# Notebook: a nanobody on a surface-adhesin protein E-like domain

The surface covered by the starting nanobody was mostly nonpolar, with an acidic edge. Its centre was a group of strands presenting V52, V60, V68 and F100 of the target, with W59 exposed beside them. Around this lay the loop residues A62, V104 and A105, and two acids, E102 and E108. The target was the surface-adhesin protein E-like domain-containing protein from Betaproteobacteria, possibly one domain of it.

Target sequence: MTRLLRCLPLVLFCHAASAQWEMLGRNEDLRLFVDRGTVQRDGDVATLWQLVDYTSAQWVGAMTVMSVHQRVEYDCAARRTRTVAGAAYSEQMGRGRQVFTEKVANPEWVAIPAGGTGEALWKIACGAQ

Structures and outcomes alike were computed by a model, not measured at the bench.

The binder was a nanobody (VHH). In the starting model its CDR3 lay across the strands, with F106 among V60, V68, A88 and F100 of the target. CDR2 covered W59 and A62, and its R54 formed a salt bridge with E102. CDR1 reached F100, E102, A105 and E108. Residues are numbered sequentially along each chain as shown, not by an antibody scheme.

Starting binder: QVQLVESGGGSVQAGGSLRLSCAASGYIDNILFVAWFRQAPGKGDERVAVISTRDGSTNYADSVKGRFTISQDNAKNTVYLQMNSLKPEDTALYYCASPDLSLIMFEYSNWGQGTQVTVSS

Modelled complex:
Amino acid sequence: MTRLLRCLPLVLFCHAASAQWEMLGRNEDLRLFVDRGTVQRDGDVATLWQLVDYTSAQWVGAMTVMSVHQRVEYDCAARRTRTVAGAAYSEQMGRGRQVFTEKVANPEWVAIPAGGTGEALWKIACGAQ
Amino acid sequence: QVQLVESGGGSVQAGGSLRLSCAASGYIDNILFVAWFRQAPGKGDERVAVISTRDGSTNYADSVKGRFTISQDNAKNTVYLQMNSLKPEDTALYYCASPDLSLIMFEYSNWGQGTQVTVSS
Repeated sequence: MTRLLRCLPLVLFCHAASAQWEMLGRNEDLRLFVDRGTVQRDGDVATLWQLVDYTSAQWVGAMTVMSVHQRVEYDCAARRTRTVAGAAYSEQMGRGRQVFTEKVANPEWVAIPAGGTGEALWKIACGAQ
Repeated sequence: QVQLVESGGGSVQAGGSLRLSCAASGYIDNILFVAWFRQAPGKGDERVAVISTRDGSTNYADSVKGRFTISQDNAKNTVYLQMNSLKPEDTALYYCASPDLSLIMFEYSNWGQGTQVTVSS
């Protein structure tokens, strides 16, 4: 997923071959990151990429996962969210082998509670940046 | 919304067997995997088995390997936990869980109510 681009010596003008992850929150089980540069808006729906980075291996059948990229939609009119796709990786921060990808069938909108990382992501996606 | 309902618990003597069921209903197309957990008295939760609904592959905690088998019947939307060679330390509330793909992948958000397993000496 993320690849190191060779930069010019001692001049760090690295155009992103990799995401610009900003951490929004953490607990004892995971860290949550957003890439603000991935925000796209189409009418009342905004989309962004976020990354979940686990502190311990997550089992998916026989395979283990340490991080997940998620493509997430935000309803800017109704303060709702839904995950529409994701990709899972064997190492933290989207590194290692891509273990699987998934497109969510019939994704459902879920209300966003006030005061948490979901609200912060909604504000980022919907333009209250 | 996915609902999970466990059944099949009960009391058995050590060395016995039980089969637990986890029946899923609702928006089940979004269930990527199902896990069985247990909570013994005075202990925290332990993940004991996982099955992928996509390819049927499995994983087990070391404490149950060789004795427990997780399986699925996709026609009935049900996941089973076959528990053989039961020991008193297997006594616990057993419950199943799955992630909700509409929130954060691999965060368990759909939980059953649990079914009690009691193994006597």

## 1. D29A/V50L/L103F

The effect of D29A/V50L/L103F on binding, judged against the starting design, was predicted to be a large reduction. In the starting model, D29 in CDR1 touched A105 and N106 of the target only lightly. V50 in CDR2 lay against W59, and L103 in CDR3 rested on V110 while its backbone hydrogen-bonded to T83. With all three substitutions the model gave no trustworthy placement, so no new contacts could be read. The larger side chains at 50 and 103 may have fitted poorly, but the trial cannot separate the three. The starting design remained the running best.

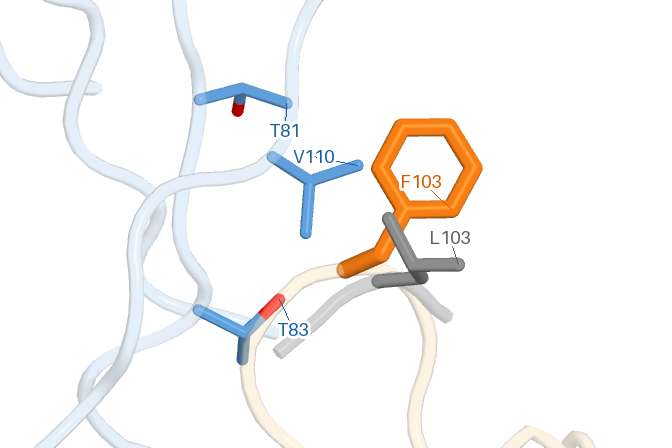
Close-up of L103F, with the old side chain in gray, the new one in orange, and target residues T81, T83 and V110 in blue. The close-ups each come from a single predicted structure, whose polar contacts are dashed; the text follows the consensus of the predictions, so the two can differ.

## 2. N30R/I104T/M105F

The N30R/I104T/M105F variant looked like neither a better nor a worse binder than the running best, by prediction. N30 in CDR1 had hydrogen-bonded to the backbone of A105; R30 kept that bond, added one to the backbone of N106 and formed a salt bridge with E108. In CDR3, I104 had packed against V52, and T104 was left with only slight contact at Q70 and T83. F105 kept M105's contacts with V68 and G86 and added F100 and E102, but lost the backbone hydrogen bond to Y54. Neighbouring F106 also gained Q58 and V65. The new charge pairing and aromatic contact were perhaps offset by the losses at 104 and 105. The running best was unchanged.

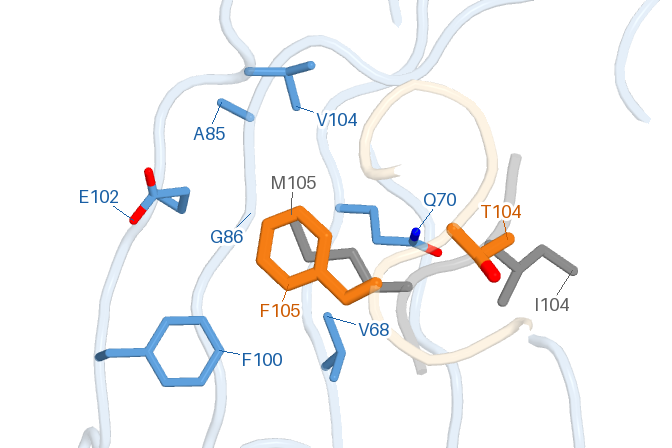
Close-up of M105F and I104T, with target residues V68, Q70, A85, G86, F100, E102 and V104.

## 3. L103I

Taken alone, the L103I variant may well bind the target as tightly as the running best, the model suggested. L103 sat in CDR3 against V110 of the target, with its backbone hydrogen-bonded to T83. I103 showed the same two contacts. Leucine and isoleucine are alike in size and polarity, which probably explains the near-identical result. The substitution was not carried forward.

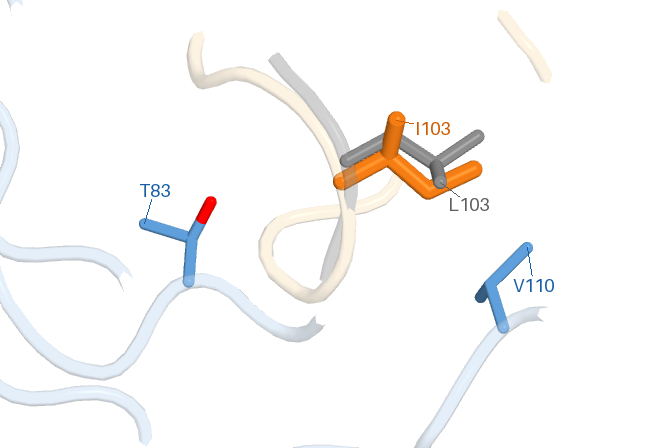
Close-up of L103I, with target residues T83 and V110.

## 4. S57N/N59F/M105R

The short version for S57N/N59F/M105R: likely much worse binding. Two of the changes were in CDR2, where S57 had hydrogen-bonded to the backbone of A62 and N59 had packed against W59. The third was in CDR3, where M105 had touched V68 and G86 and hydrogen-bonded through its backbone to Y54. The model found no reliable pose for the variant. Arginine's positive charge may have been costly beside a nonpolar residue such as V68, though the other two substitutions could share the blame. The starting design still stood.

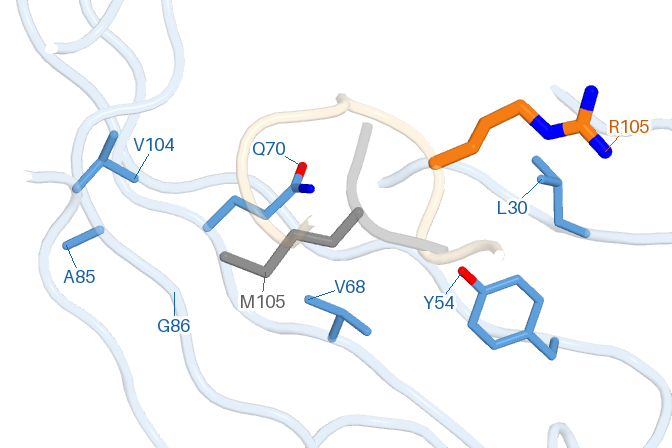
Close-up of M105R, with target residues L30, Y54, V68, Q70, A85, G86 and V104.

## 5. F106E

It was binding to the target that was assessed for the F106E variant, and the variant was predicted to bind far less strongly than the running best. F106, in CDR3, had been in contact with V60, V68, A88 and F100, a strongly nonpolar group. With E106 the model no longer settled on a credible pose. As the only substitution, this one carried the whole effect: a negatively charged side chain was probably a poor replacement for an aromatic ring in such surroundings. F106 was kept.

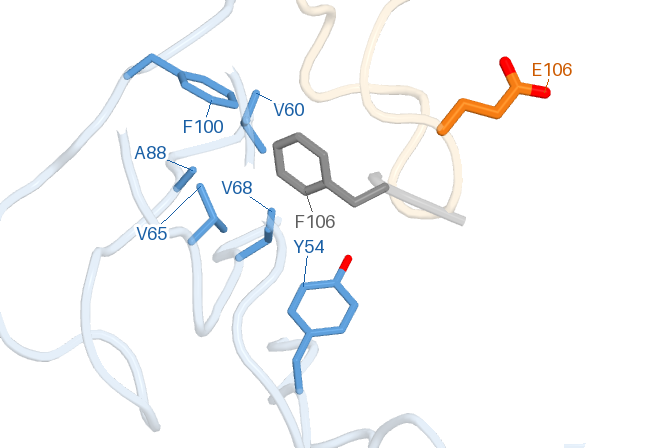
Close-up of F106E, with target residues Y54, V60, V65, V68, A88 and F100.

## 6. Y27Q/N30Y/F106Y

Following Y27Q/N30Y/F106Y, predicted binding to the target was reduced. In CDR1, Y27 had hydrogen-bonded to E108 and packed against it, while N30 had hydrogen-bonded to the backbone of A105. In CDR3, F106 had filled the nonpolar site described above. No dependable pose came back, so the fate of these contacts is unknown. Y106 would have kept the ring but brought a polar hydroxyl towards nonpolar residues, a possible cost that this trial could not isolate. The starting design was retained.

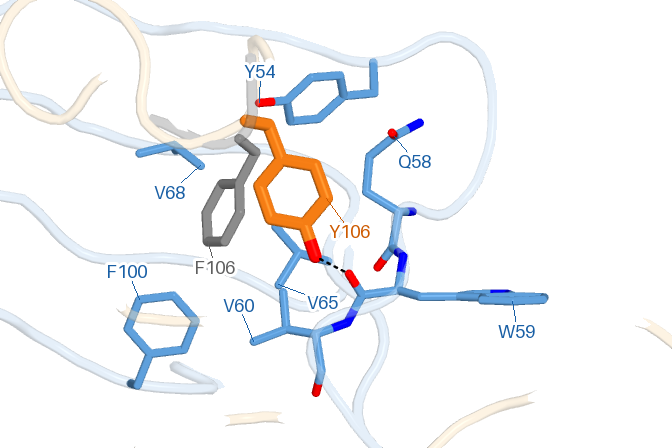
Close-up of F106Y, with target residues Y54, Q58, W59, V60, V65, V68 and F100.

## 7. L103R

The effect of L103R on binding, judged against the running best, was predicted to be an improvement. L103 had packed against V110, with a backbone hydrogen bond to T83. R103 kept both, and its backbone gained a hydrogen bond to Q70; nearby F106 also reached V65. The long, charged side chain was evidently tolerated here, but no charged partner for it appeared on the target, so the contacts explain the gain only in part. L103R was carried forward, and the design containing it became the running best.

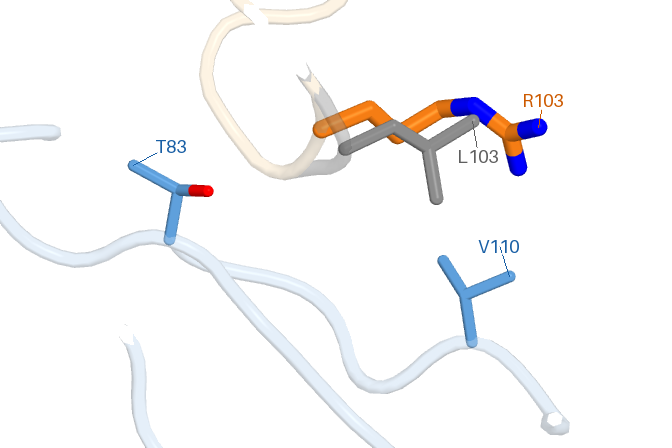
Close-up of L103R, with target residues T83 and V110.

## 8. F106W

The F106W variant looked like neither a better nor a worse binder than the running best in the model's estimate. In the new parent, F106 touched Y54, Q58, V60, V65, V68 and F100. W106 kept only V68 and F100. Tryptophan is also a large, mostly nonpolar aromatic, which may be why the swap was tolerated, although the contacts alone do not show why losing so many cost nothing. The running best kept F106.

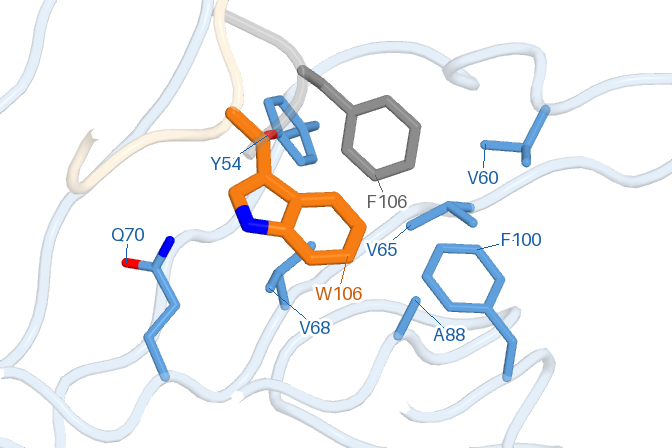
Close-up of F106W, with target residues Y54, V60, V65, V68, Q70, A88 and F100.

## 9. N30L/T58S/L101I

Taken together, N30L/T58S/L101I may well bind the target less tightly than the running best, according to the prediction. N30 had hydrogen-bonded to the backbone of N106 and packed against that residue; L30 held no steady contact. In CDR2, S58 touched G61 and A62 as lightly as T58 had. In CDR3, I101 moved from V104 to E102. Elsewhere, Q1 lost its backbone hydrogen bond to E108, and S102 lost its contacts with the same residue. Leucine's nonpolar side chain cannot replace asparagine's hydrogen bond, a likely contributor among three changes. None was kept.

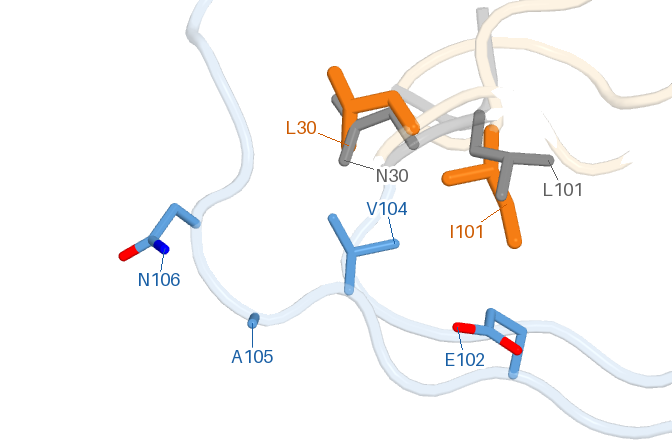
Close-up of L101I and N30L, with target residues E102, V104, A105 and N106.

## 10. P99W/I104L/F106W

The short version for P99W/I104L/F106W: likely better binding. All three positions were in CDR3. P99 had made no steady contact, whereas W99 packed against Y54, Q58 and V60. I104 had touched V52; L104 instead met V72, and its backbone hydrogen-bonded to Q70. W106 spread over V68, Q70, T83, A85, G86, F100 and E102, with a backbone hydrogen bond to Y54.

The whole pose shifted. F33 gained F100, and Y27 and N30 turned towards A105, while Q1 and Y27 lost contacts with E108 and N30 lost its bond to the backbone of N106. F106W alone had been neutral on this same parent, so the gain probably needed one or both of the other changes; added aromatic surface at 99 is a plausible source. All three substitutions joined L103R in the running best.

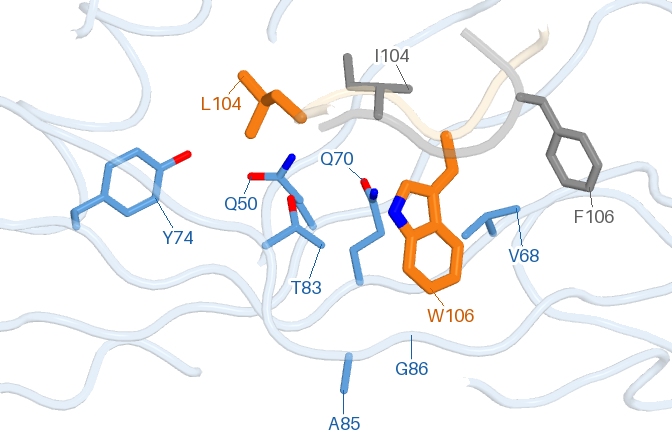
Close-up of F106W and I104L, with target residues Q50, V68, Q70, Y74, T83, A85 and G86.

## 11. W99P/R103G/M105I

It was again binding to the target that was assessed, and the W99P/R103G/M105I variant was predicted to bind far less strongly than the running best. P99 lost the contacts W99 had made with Y54, Q58 and V60. G103 kept the backbone hydrogen bond to T83. M105 had touched L30, L32 and V52, and I105 kept only V52. CDR1 returned to E108 and N106 at the expense of A105. Losing tryptophan's large aromatic surface probably contributed, but the drop belongs to the set of three. W99, R103 and M105 all stayed.

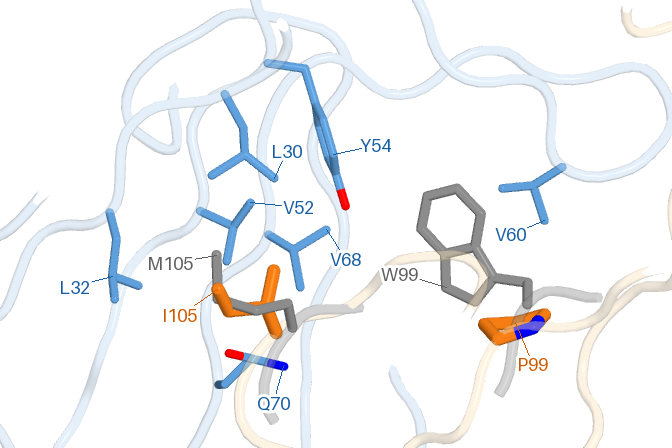
Close-up of M105I and W99P, with target residues L30, L32, V52, Y54, V60, V68 and Q70.

## 12. L104Y

Following L104Y, predicted binding to the target was greatly enhanced. L104 had packed against V72, with its backbone hydrogen-bonded to Q70. Y104 kept that bond and added a backbone hydrogen bond to Q50. Its side chain packed against T81, G118 and L121, and hydrogen-bonded to T117 and to the backbone of G118, so CDR3 now reached a helix of the target. Y27 and S57 also gained hydrogen bonds to the backbones of N106 and A62, against a few small losses nearby. Tyrosine offers both an aromatic ring and a polar hydroxyl, and this mixed site probably rewarded the pair. L104Y was carried forward as part of the new running best.

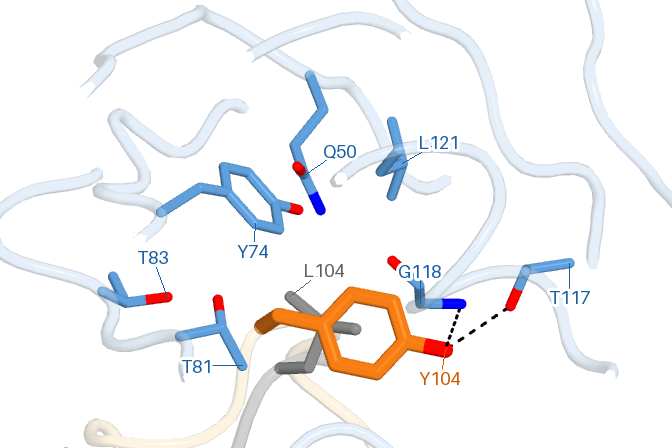
Close-up of L104Y, with target residues Q50, Y74, T81, T83, T117, G118 and L121.

## 13. L32N/L101T/S102D

The effect of L32N/L101T/S102D on binding, judged against the running best, was predicted to be a large reduction. L32 in CDR1 had packed against F100 and E102, and L101 in CDR3 against E102 and V104. S102 had paired with T83, backbone to backbone. The model could not place the variant with confidence. Exchanging two leucines for polar side chains probably weakened nonpolar contact, while S102D added a negative charge whose separate effect is unknown. The running best kept all three original residues.

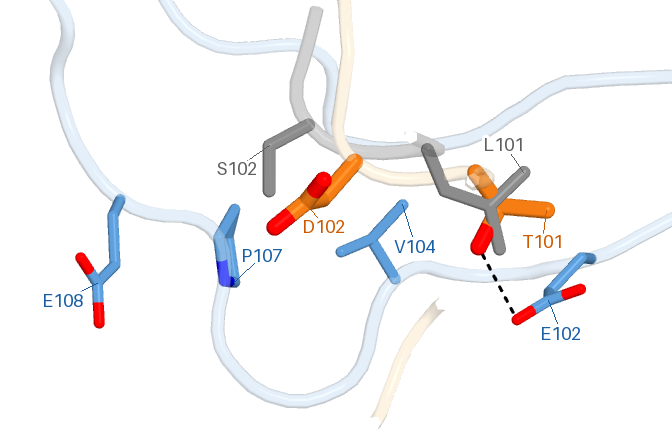
Close-up of L101T and S102D, with target residues E102, V104, P107 and E108.

## 14. W106V

The W106V variant looked like a much worse binder than the running best, by prediction. W106 had packed against V68, Q70, T83, G86, F100 and E102, with backbone hydrogen bonds to Y54 and Q70. V106 kept the bond to Y54 and packed only against Q70. W99 shifted towards V68 and F100, giving up Y54 and Q58, and L101 lost V104. Valine is nonpolar too, but it was probably too small to fill the space. W106 was retained.

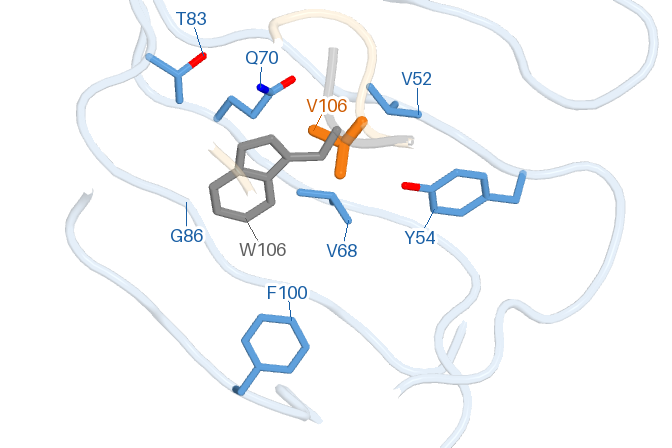
Close-up of W106V, with target residues V52, Y54, V68, Q70, T83, G86 and F100.

## 15. S52H

Taken alone, the S52H variant may well bind the target as tightly as the running best, the model indicated. S52, in CDR2, touched G61 only lightly, and H52 did the same. S57 lost its packing against A62, with no clear effect on the outcome. The larger, more polar ring apparently found no useful partner. S52H was not carried forward.

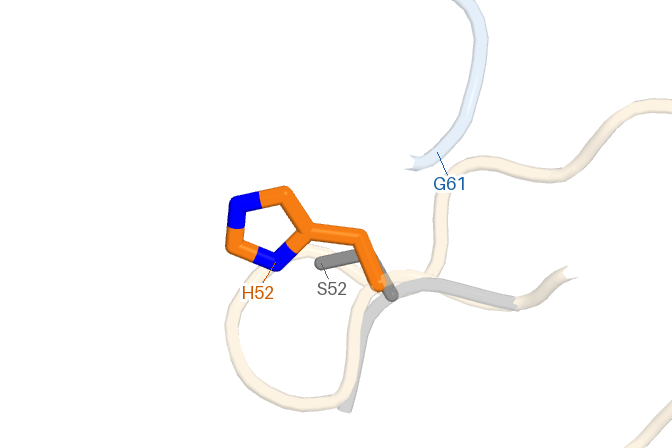
Close-up of S52H, with target residue G61.

## The design that stood at the end

The best design overall was the one reached in trial 12, carrying P99W/L103R/I104Y/F106W relative to the start. It was predicted to bind far better than the starting design, with a confidently modelled interface.

Final binder: QVQLVESGGGSVQAGGSLRLSCAASGYIDNILFVAWFRQAPGKGDERVAVISTRDGSTNYADSVKGRFTISQDNAKNTVYLQMNSLKPEDTALYYCASWDLSRYMWEYSNWGQGTQVTVSS

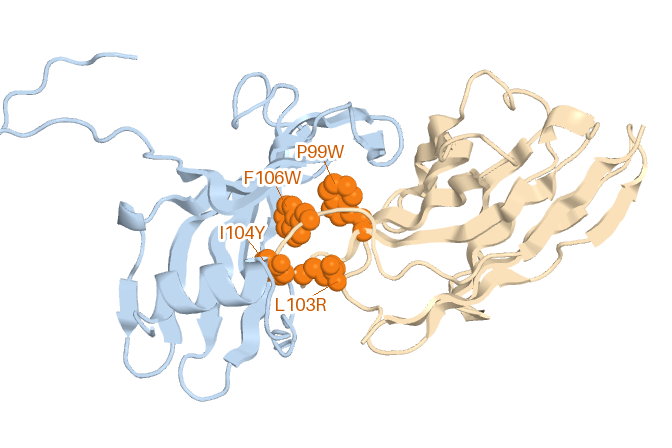
The whole final complex, with the target in pale blue, the binder in pale orange, and the side chains that differ from the start shown as orange spheres.

## What this target wants from a binder

The predictions favor a CDR3 that covers the strands with large aromatic side chains. Position 106 gave the clearest lesson: phenylalanine and tryptophan were interchangeable when swapped alone, while glutamate and valine were each far worse. Both size and nonpolar character seem to matter beside V68 and F100 of the target. Tyrosine there was tried only within a losing group and remains unsettled.

At 104, tyrosine is favored for packing near the target's helix and hydrogen-bonding to T117 and G118. At 99, tryptophan is probably useful against Y54, Q58 and V60, though it was never tested alone. At 103, arginine outdid leucine for reasons the contacts only partly show, and isoleucine merely matched leucine.

The supporting positions are less certain, having been changed only in groups. Leucines at 32 and 101 suit the area around F100, E102 and V104. Asparagine at 30 supplies a hydrogen bond to the loop at A105 and N106; arginine was tolerated there within a neutral group. Methionine at 105 is best left alone, since arginine and isoleucine both appeared in groups that fell sharply. R54, never varied, offers a positive charge to E102. Position 52 seems to matter little.

The predictions advise against a negative charge or a small side chain at 106, and against giving up the aromatic at 99 without a replacement for its contacts.